# A nanobody against a Pseudomonas HEAT repeat protein

The target is a HEAT repeat domain-containing protein from the Pseudomonas syringae group, possibly a single domain of it: MSDPNGENFLLVIATDPNSSEARKIAAIKGLGELGSQEALDALLELGAQAGDDPATLAAIEAVGRASRSPEKA

The starting binder is a 120-residue nanobody: QVQLQESGGGLVQAGGSLRLSCAASGSNFYIRSADWDRQAPGKQRELVATIASFGSTNYADSVKGRFTISRDNAKNTVYLQMNSLKPEDTAVYYCNALIALPYEGSRNYWGQGTQVTVSS

In silico complex, binder last:
Amino acid sequence: MSDPNGENFLLVIATDPNSSEARKIAAIKGLGELGSQEALDALLELGAQAGDDPATLAAIEAVGRASRSPEKA
Amino acid sequence: QVQLQESGGGLVQAGGSLRLSCAASGSNFYIRSADWDRQAPGKQRELVATIASFGSTNYADSVKGRFTISRDNAKNTVYLQMNSLKPEDTAVYYCNALIALPYEGSRNYWGQGTQVTVSS
């Protein structure tokens, strides 16, 4: 049994159509704080979706945080 | 449970093109990376192309410039565009994906393969 992976958890919740909007937004915020390259790529794809749902808008906002993290930490 | 299904194989004349698809179905997963492998009769399985979660790609020398791997994460699908096909490209093509699972880490999953036959 492998250990849980925090990045895996956030990626799965953020992208799973069965996740509630609130869970998607929480995971998206977490990906923004994590700031790994994989987190940034996922946020860019989520934010590029059509429409203005709260999760899409959260992903767009989180791109900014994810883009700063490795450079500023 | 996650399942991978290849499609798009078939018979094509040398110089032709095919596009293979590998669709991942199921719930509660994320594709981190994916590979296309191939196996010709009597030969060992060969890595053809890889795509990482960041979109970086890598190719076997024998297919560089002719094959392109890509992914559509909204559809959970990985593609292999094969141009300028040669008889030596004849093989069963398999997709393999490293799948992130929320409570179990990441695991590799394999498709069943799709036959590509290139006639001269």

The site is mostly helical. One stretch of the target presents Glu7, Asn8, Phe9, Leu11, Val12 and Thr15, and a more acidic one presents Gln37, Glu38, Asp41 and Glu45. At the outset, the nanobody's CDR3 loop lies against the first, CDR2 against the second, and CDR1 spans both. Numbering is sequential along each chain, not by an antibody scheme.

All structures and binding effects here come from computation rather than measurement. Each round makes substitutions in the baseline, the best binder so far, and is compared with it.

## 1. Arg32Phe + Pro102Ala

The predicted effect of Arg32Phe + Pro102Ala is negative, and both are dropped. In the baseline, Arg32 of CDR1 forms salt bridges with the target's Glu7 and Glu38, while Pro102 of CDR3 rests on its Phe9 and Val12. The variant cannot be placed reliably, but lost charge and reduced nonpolar surface are both plausible causes.

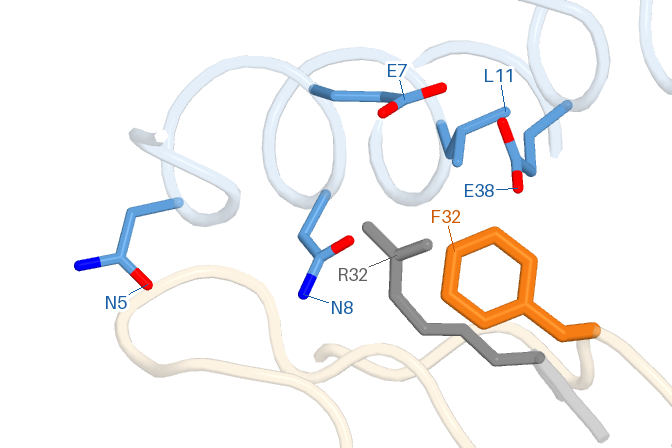
Arg32Phe near the target's Glu7, Asn8 and Glu38, with the old side chain gray, the new one orange and target residues blue. Only one of the repeated predictions is pictured each time, with dashes for its possible hydrogen bonds; some don't hold up in repeat predictions, and the text doesn't count them.

## 2. Arg32Lys + Pro102Ile

Arg32Lys + Pro102Ile gives a predicted gain and becomes the baseline. Lys32 stays against the target's Glu38, though here it lacks arginine's salt bridges and hydrogen bond to target Asn8. Ile102 covers the target's Phe9 and Val12, and the binder's Glu104 gains a backbone hydrogen bond to Asn8. Isoleucine may suit that hydrophobic patch better than proline, but neither substitution is tested alone.

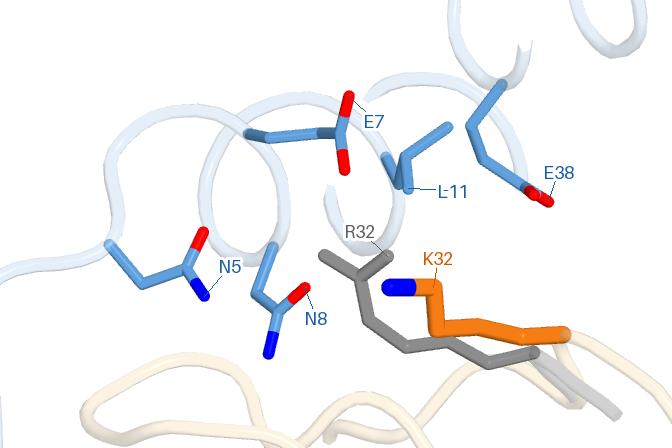
Arg32Lys beside the target's Glu7, Asn8 and Glu38.

## 3. Glu104Ser

Glu104Ser leaves predicted binding about the same, so glutamate stays. Both residues hydrogen-bond to the target's Asn8 through the CDR3 backbone, which probably explains why the side chain matters little.

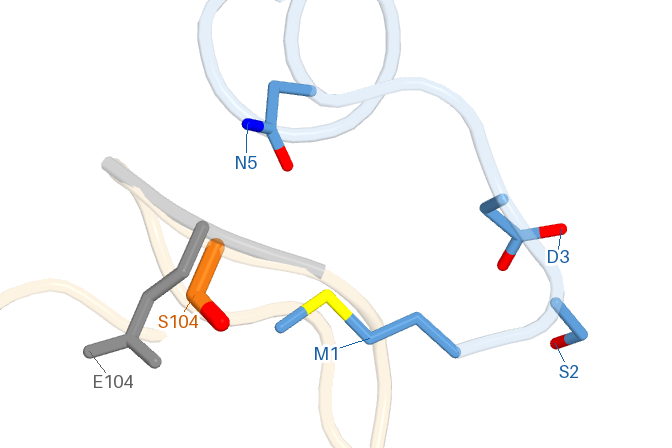
Glu104Ser with the target's Ser2, Asp3 and Asn5.

## 4. Asn28His + Ile102Thr

With Asn28His + Ile102Thr, the nanobody is predicted to bind worse, and the baseline stands. Asn28 of CDR1 only grazes the target's Val12 and Asp16, whereas Ile102 sits firmly on its Phe9 and Val12. Threonine's smaller, more polar side chain would suit that patch poorly. However, the variant's geometry is uncertain, and histidine may share the blame.

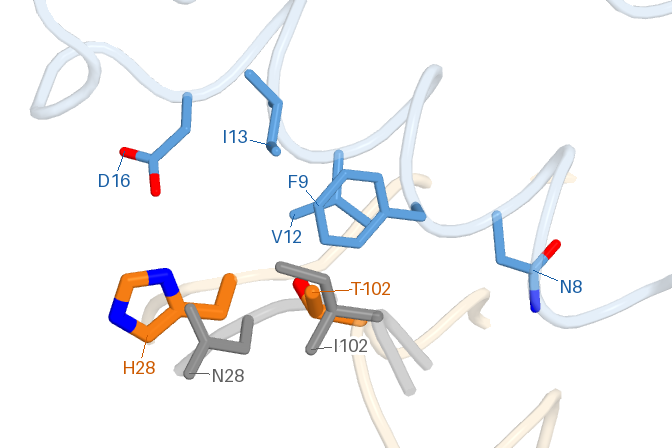
Ile102Thr and Asn28His near the target's Phe9, Val12 and Asp16.

## 5. Ser56Arg

Ser56Arg has a positive predicted effect and is carried forward. Ser56 of CDR2 has no lasting contact with the target, but arginine forms a salt bridge with the target's Asp41. Its length and charge apparently turn an idle position into a partner for the acidic helix.

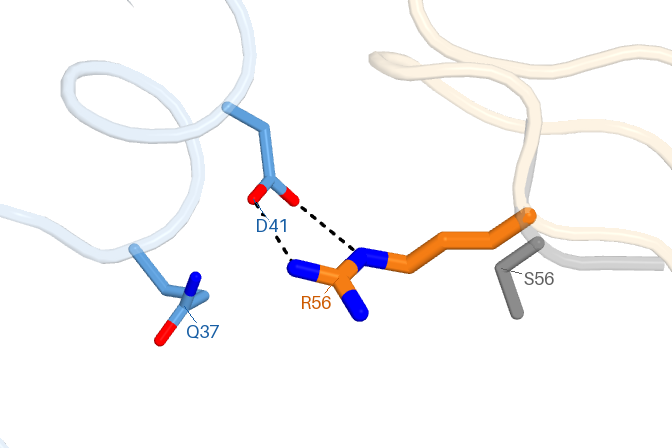
Ser56Arg with the target's Gln37 and Asp41.

## 6. Phe54Tyr + Leu101Ile

Phe54Tyr + Leu101Ile brings a predicted loss and is set aside. Phe54 of CDR2 lies across the target's Asp41, Leu44 and Glu45, with a backbone hydrogen bond to Glu45. Tyrosine keeps Asp41 and Leu44 but loses Glu45. In CDR3, Leu101 brushes the target's Asn8 and Val12, and isoleucine only Asn8. The added hydroxyl may shift the ring, although either substitution could be responsible.

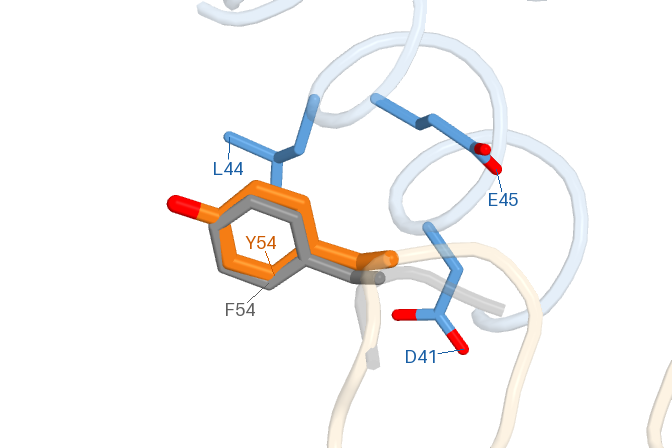
Phe54Tyr against the target's Asp41, Leu44 and Glu45.

## 7. Tyr30Phe + Leu101Pro

A large predicted loss follows Tyr30Phe + Leu101Pro, and neither is kept. Tyr30 of CDR1 nestles against the target's Leu11, Val12 and Thr15, while Leu101 is peripheral. No dependable structure emerges for the variant. Phenylalanine removes only a hydroxyl, whereas proline restricts the backbone and could distort CDR3, but their effects cannot be separated.

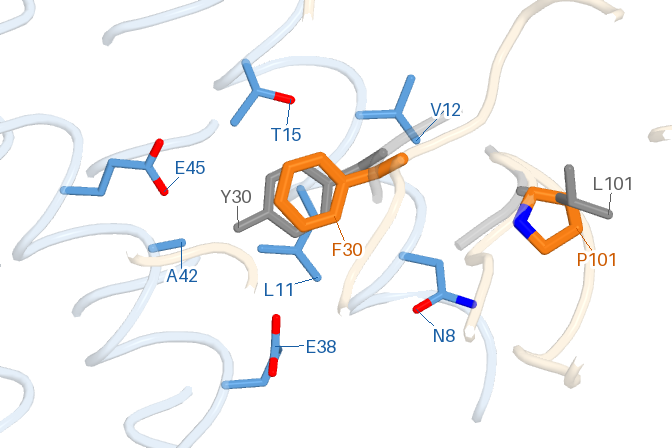
Tyr30Phe and Leu101Pro with the target's Asn8, Leu11, Val12 and Thr15.

## 8. Phe54Gln

For Phe54Gln the predicted effect is negative, so phenylalanine remains. Glutamine retains the target's Asp41 but gives up Leu44 and Glu45. The binder's Ser53 and Arg56 also lose their hold on Asp41. New backbone hydrogen bonds, from binder Leu101 to target Asn8 and binder Glu104 to target Asn5, do not compensate. The ring seems both to cover the helix and to steady its CDR2 neighbors.

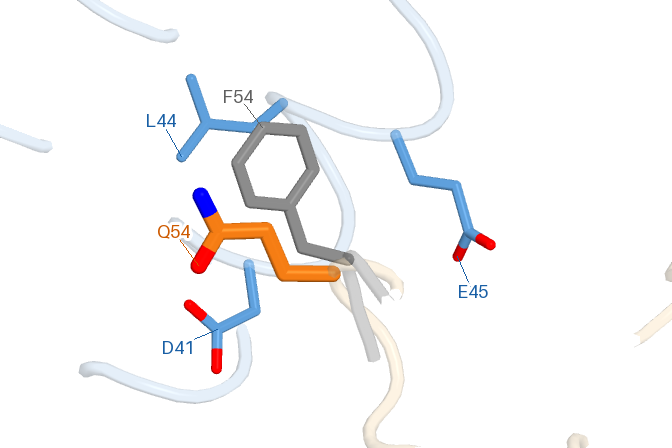
Phe54Gln beside the target's Asp41, Leu44 and Glu45.

## 9. Tyr30Arg + Gly105Pro

Tyr30Arg + Gly105Pro is predicted to bind worse and goes no further. Arg30 keeps the target's Leu11 and Thr15 and trades Val12 for a salt bridge with Glu45. Gly105 of CDR3 has a main-chain hydrogen bond with the backbone of target Asp3. Proline, which has no amide hydrogen, loses this and merely skims the target's Asn5 and Asn8. The new ion pair apparently does not repay these losses.

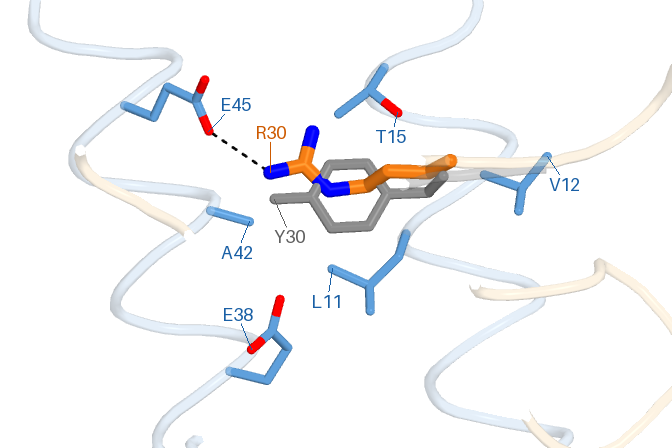
Tyr30Arg among the target's Leu11, Val12, Thr15 and Glu45.

## 10. Gly105Met

Gly105Met produces a predicted loss, and glycine is retained. The bond to the target's Asp3 disappears, and the backbones of the binder's Met105 and Glu104 bond to target Asn5 instead. This suggests that glycine's small size or flexibility lets the loop meet the target's N-terminus more favorably.

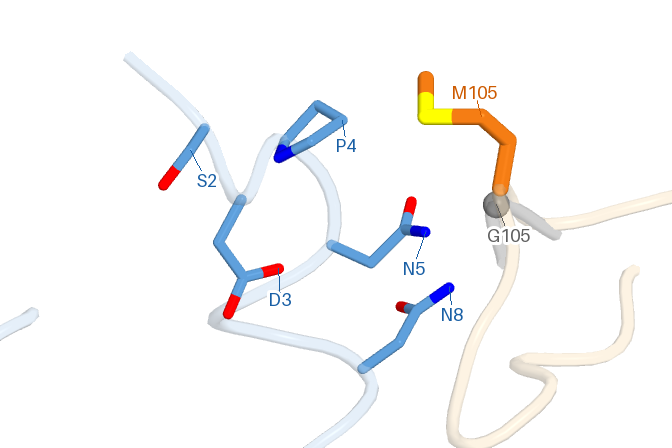
Gly105Met near the target's Ser2, Asp3 and Asn5.

## 11. Ala52Lys

Ala52Lys yields a predicted gain and joins the baseline. Neither residue at this CDR2 position touches the target consistently, so contacts do not explain the result. Long-range attraction to the acidic target is one possibility.

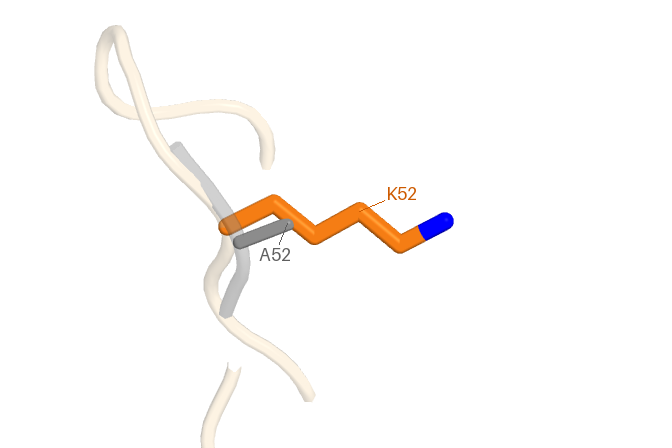
Ala52Lys, with no target residue close enough to be drawn.

## 12. Lys32Asp

The nanobody carrying Lys32Asp is predicted to bind far worse, and lysine stays. In the current baseline, Lys32 forms a salt bridge with the target's Glu7 and leans on its Glu38. The variant has no trustworthy binding mode, but a negative charge between these glutamates would be expected to replace attraction with repulsion.

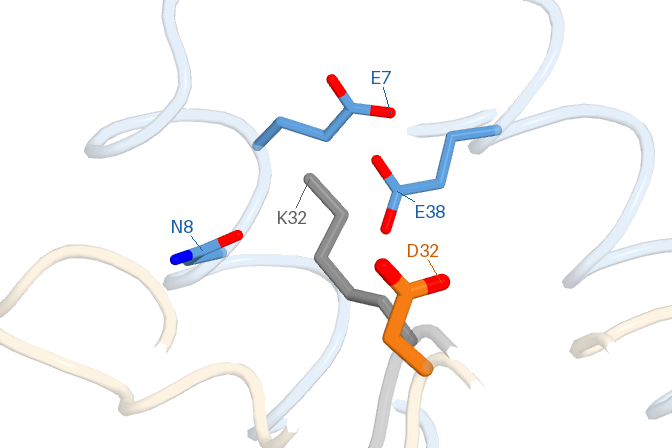
Lys32Asp with the target's Glu7, Asn8 and Glu38.

## 13. Arg56Tyr + Gly105Ser

The predicted effect is negative for Arg56Tyr + Gly105Ser, leaving the baseline unchanged. Arg56 lies against the target's Asp41 and pairs with its charge, while tyrosine finds no stable partner. Ser105 preserves the backbone bond to target Asp3 but not the one glycine now makes to target Ser2. Given round 5, the missing salt bridge is a likely contributor.

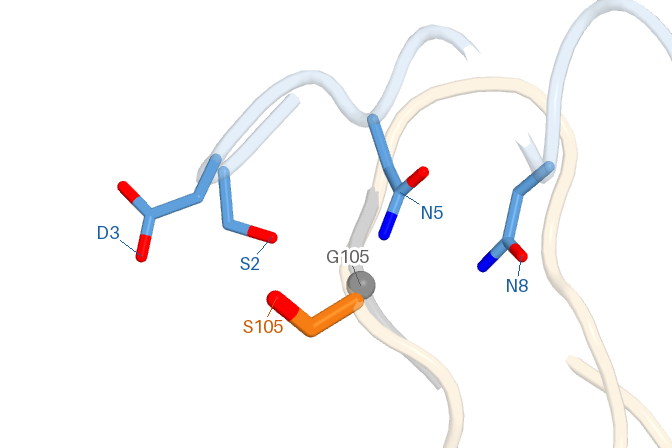
Gly105Ser beside the target's Ser2, Asp3, Asn5 and Asn8.

## 14. Phe54Tyr + Ala100Ile

Phe54Tyr + Ala100Ile causes a large predicted loss and is discarded. In the baseline, Phe54 covers the target's Asp41, Leu44 and Glu45, and Ala100 of CDR3 sits against its Asn8. The variant's placement is unresolved. Isoleucine may crowd a space that suits a methyl group, adding to any cost of tyrosine.

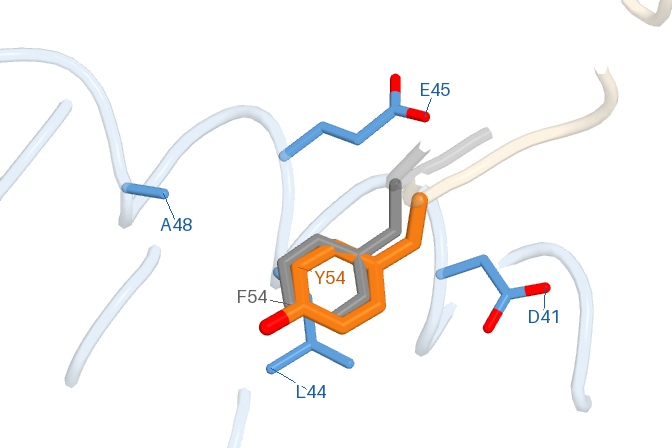
Phe54Tyr with the target's Asp41, Leu44, Glu45 and Ala48.

## 15. Asn28Phe + Tyr30His

Asn28Phe + Tyr30His is predicted to bind worse, so neither is adopted. Phe28, like asparagine, hardly reaches the target's Val12 and Asp16. His30 keeps tyrosine's contacts with target Leu11, Val12 and Thr15 and adds a hydrogen bond to Thr15, but the binder's Phe54 slips off target Asp41. A smaller, more polar ring may fill the site less well, though the contacts give no clear cause.

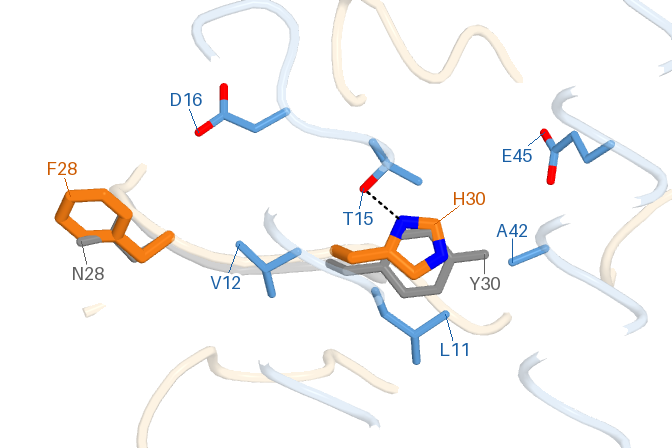
Tyr30His and Asn28Phe near the target's Leu11, Val12, Thr15 and Asp16.

## 16. Lys32Tyr

Lys32Tyr results in a predicted loss and is not retained. Tyrosine hydrogen-bonds to the target's Glu7 and Asn8 and rests on its Leu11 and Glu38. Yet the salt bridge to Glu7 is gone, and the binder's Arg56 no longer lies snugly on target Asp41. Together with round 12, this suggests that positive charge matters more here than a wider footprint.

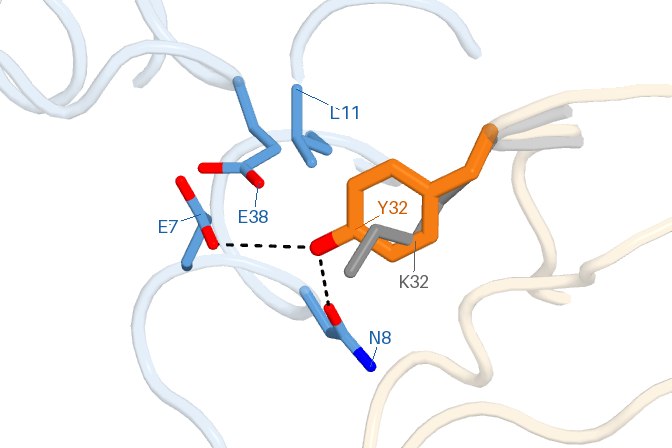
Lys32Tyr among the target's Glu7, Asn8, Leu11 and Glu38.

## 17. Phe29Ile + Ser53Gly

With Phe29Ile + Ser53Gly, the predicted effect is positive, and both enter the baseline. Position 29 of CDR1 stays in faint contact with the target's Val12, while Gly53 of CDR2 touches its Asp41 more lightly than serine does.

Elsewhere, the binder's Phe54 reaches target Ala48, and framework Arg71 forms a salt bridge with target Glu45. Framework Asn73 loses its hydrogen bond to that glutamate, and Arg56 loses some packing on Asp41. The loops may settle differently along the helix, but neither substitution can be credited alone.

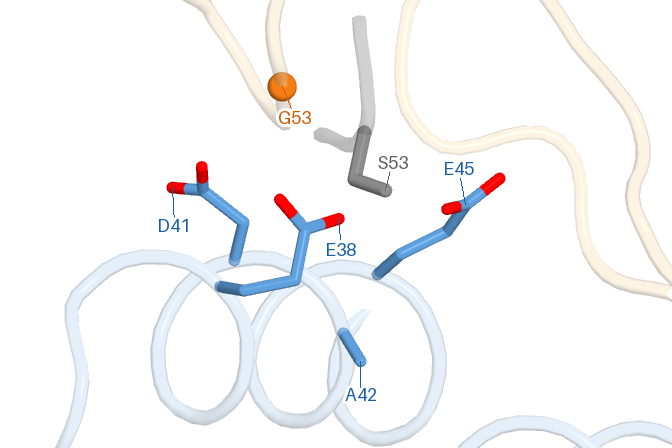
Ser53Gly beside the target's Glu38, Asp41, Ala42 and Glu45.

## 18. Phe54Tyr + Ala100Leu

Phe54Tyr + Ala100Leu is predicted to bind far worse, and the baseline is kept. Tyr54 holds the target's Leu44, Glu45 and Ala48 but loses Asp41. Leu100 adds target Val12 to alanine's contact with Asn8. Meanwhile, the binder loses the Lys32 salt bridge to Glu7, the Tyr103 contact with Phe9 and the Glu104 backbone bond to Asn8. As in round 14, bulk at position 100 may push the binder off this helix, although tyrosine accompanies it both times.

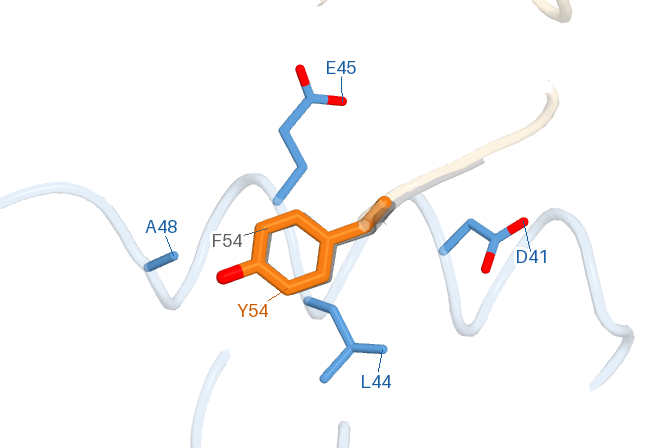
Phe54Tyr against the target's Asp41, Leu44, Glu45 and Ala48.

## The resulting design

The best design is that of round 17, carrying Phe29Ile + Arg32Lys + Ala52Lys + Ser53Gly + Ser56Arg + Pro102Ile. It is predicted to bind far better than the starting nanobody, with moderate confidence in the modelled interface.

Its sequence is: QVQLQESGGGLVQAGGSLRLSCAASGSNIYIKSADWDRQAPGKQRELVATIKGFGRTNYADSVKGRFTISRDNAKNTVYLQMNSLKPEDTAVYYCNALIALIYEGSRNYWGQGTQVTVSS

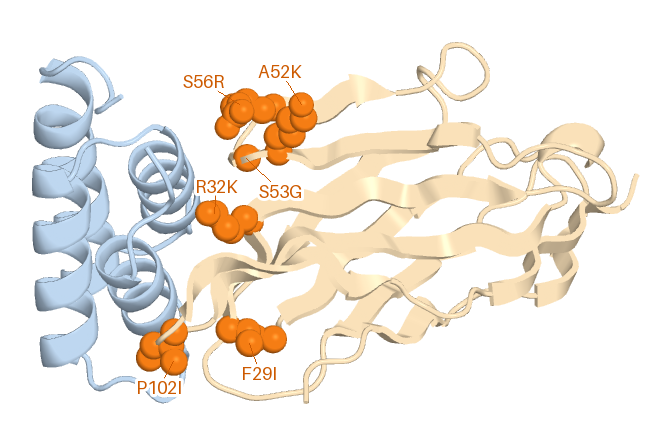
The whole final complex, with the target pale blue, the binder pale orange and side chains that differ from the start as orange spheres.

## What this target wants from a binder

The predictions favor positive charge facing the target's acidic residues: binder Lys32 at Glu7 and Glu38, Arg56 at Asp41, and Arg71 at Glu45. Lysine at position 52 is also favored, without a steady contact.

They also favor rings and hydrophobic side chains on the helix faces. The binder's Tyr30 covers target Leu11, Thr15 and Ala42, and Phe54 spans Asp41, Leu44, Glu45 and Ala48. Ile102 covers the target's Phe9 and Val12, with Tyr103 also on Phe9. Around target Asn8, the preferred arrangement is a small Ala100 with hydrogen bonds from Ser106 and the backbone of position 104, where serine serves about as well as glutamate. Glycine is preferred at 105, and Gly53 is favored in company with Ile29.

The clearest things to avoid are aspartate or tyrosine at 32, glutamine at 54 and methionine at 105. Evidence from paired substitutions also cautions against tyrosine at 54, bulk at 100, proline at 101, small or polar residues at 102, and replacing Tyr30. A new contact is a poor guide by itself, since several variants gain one and are still predicted to bind worse.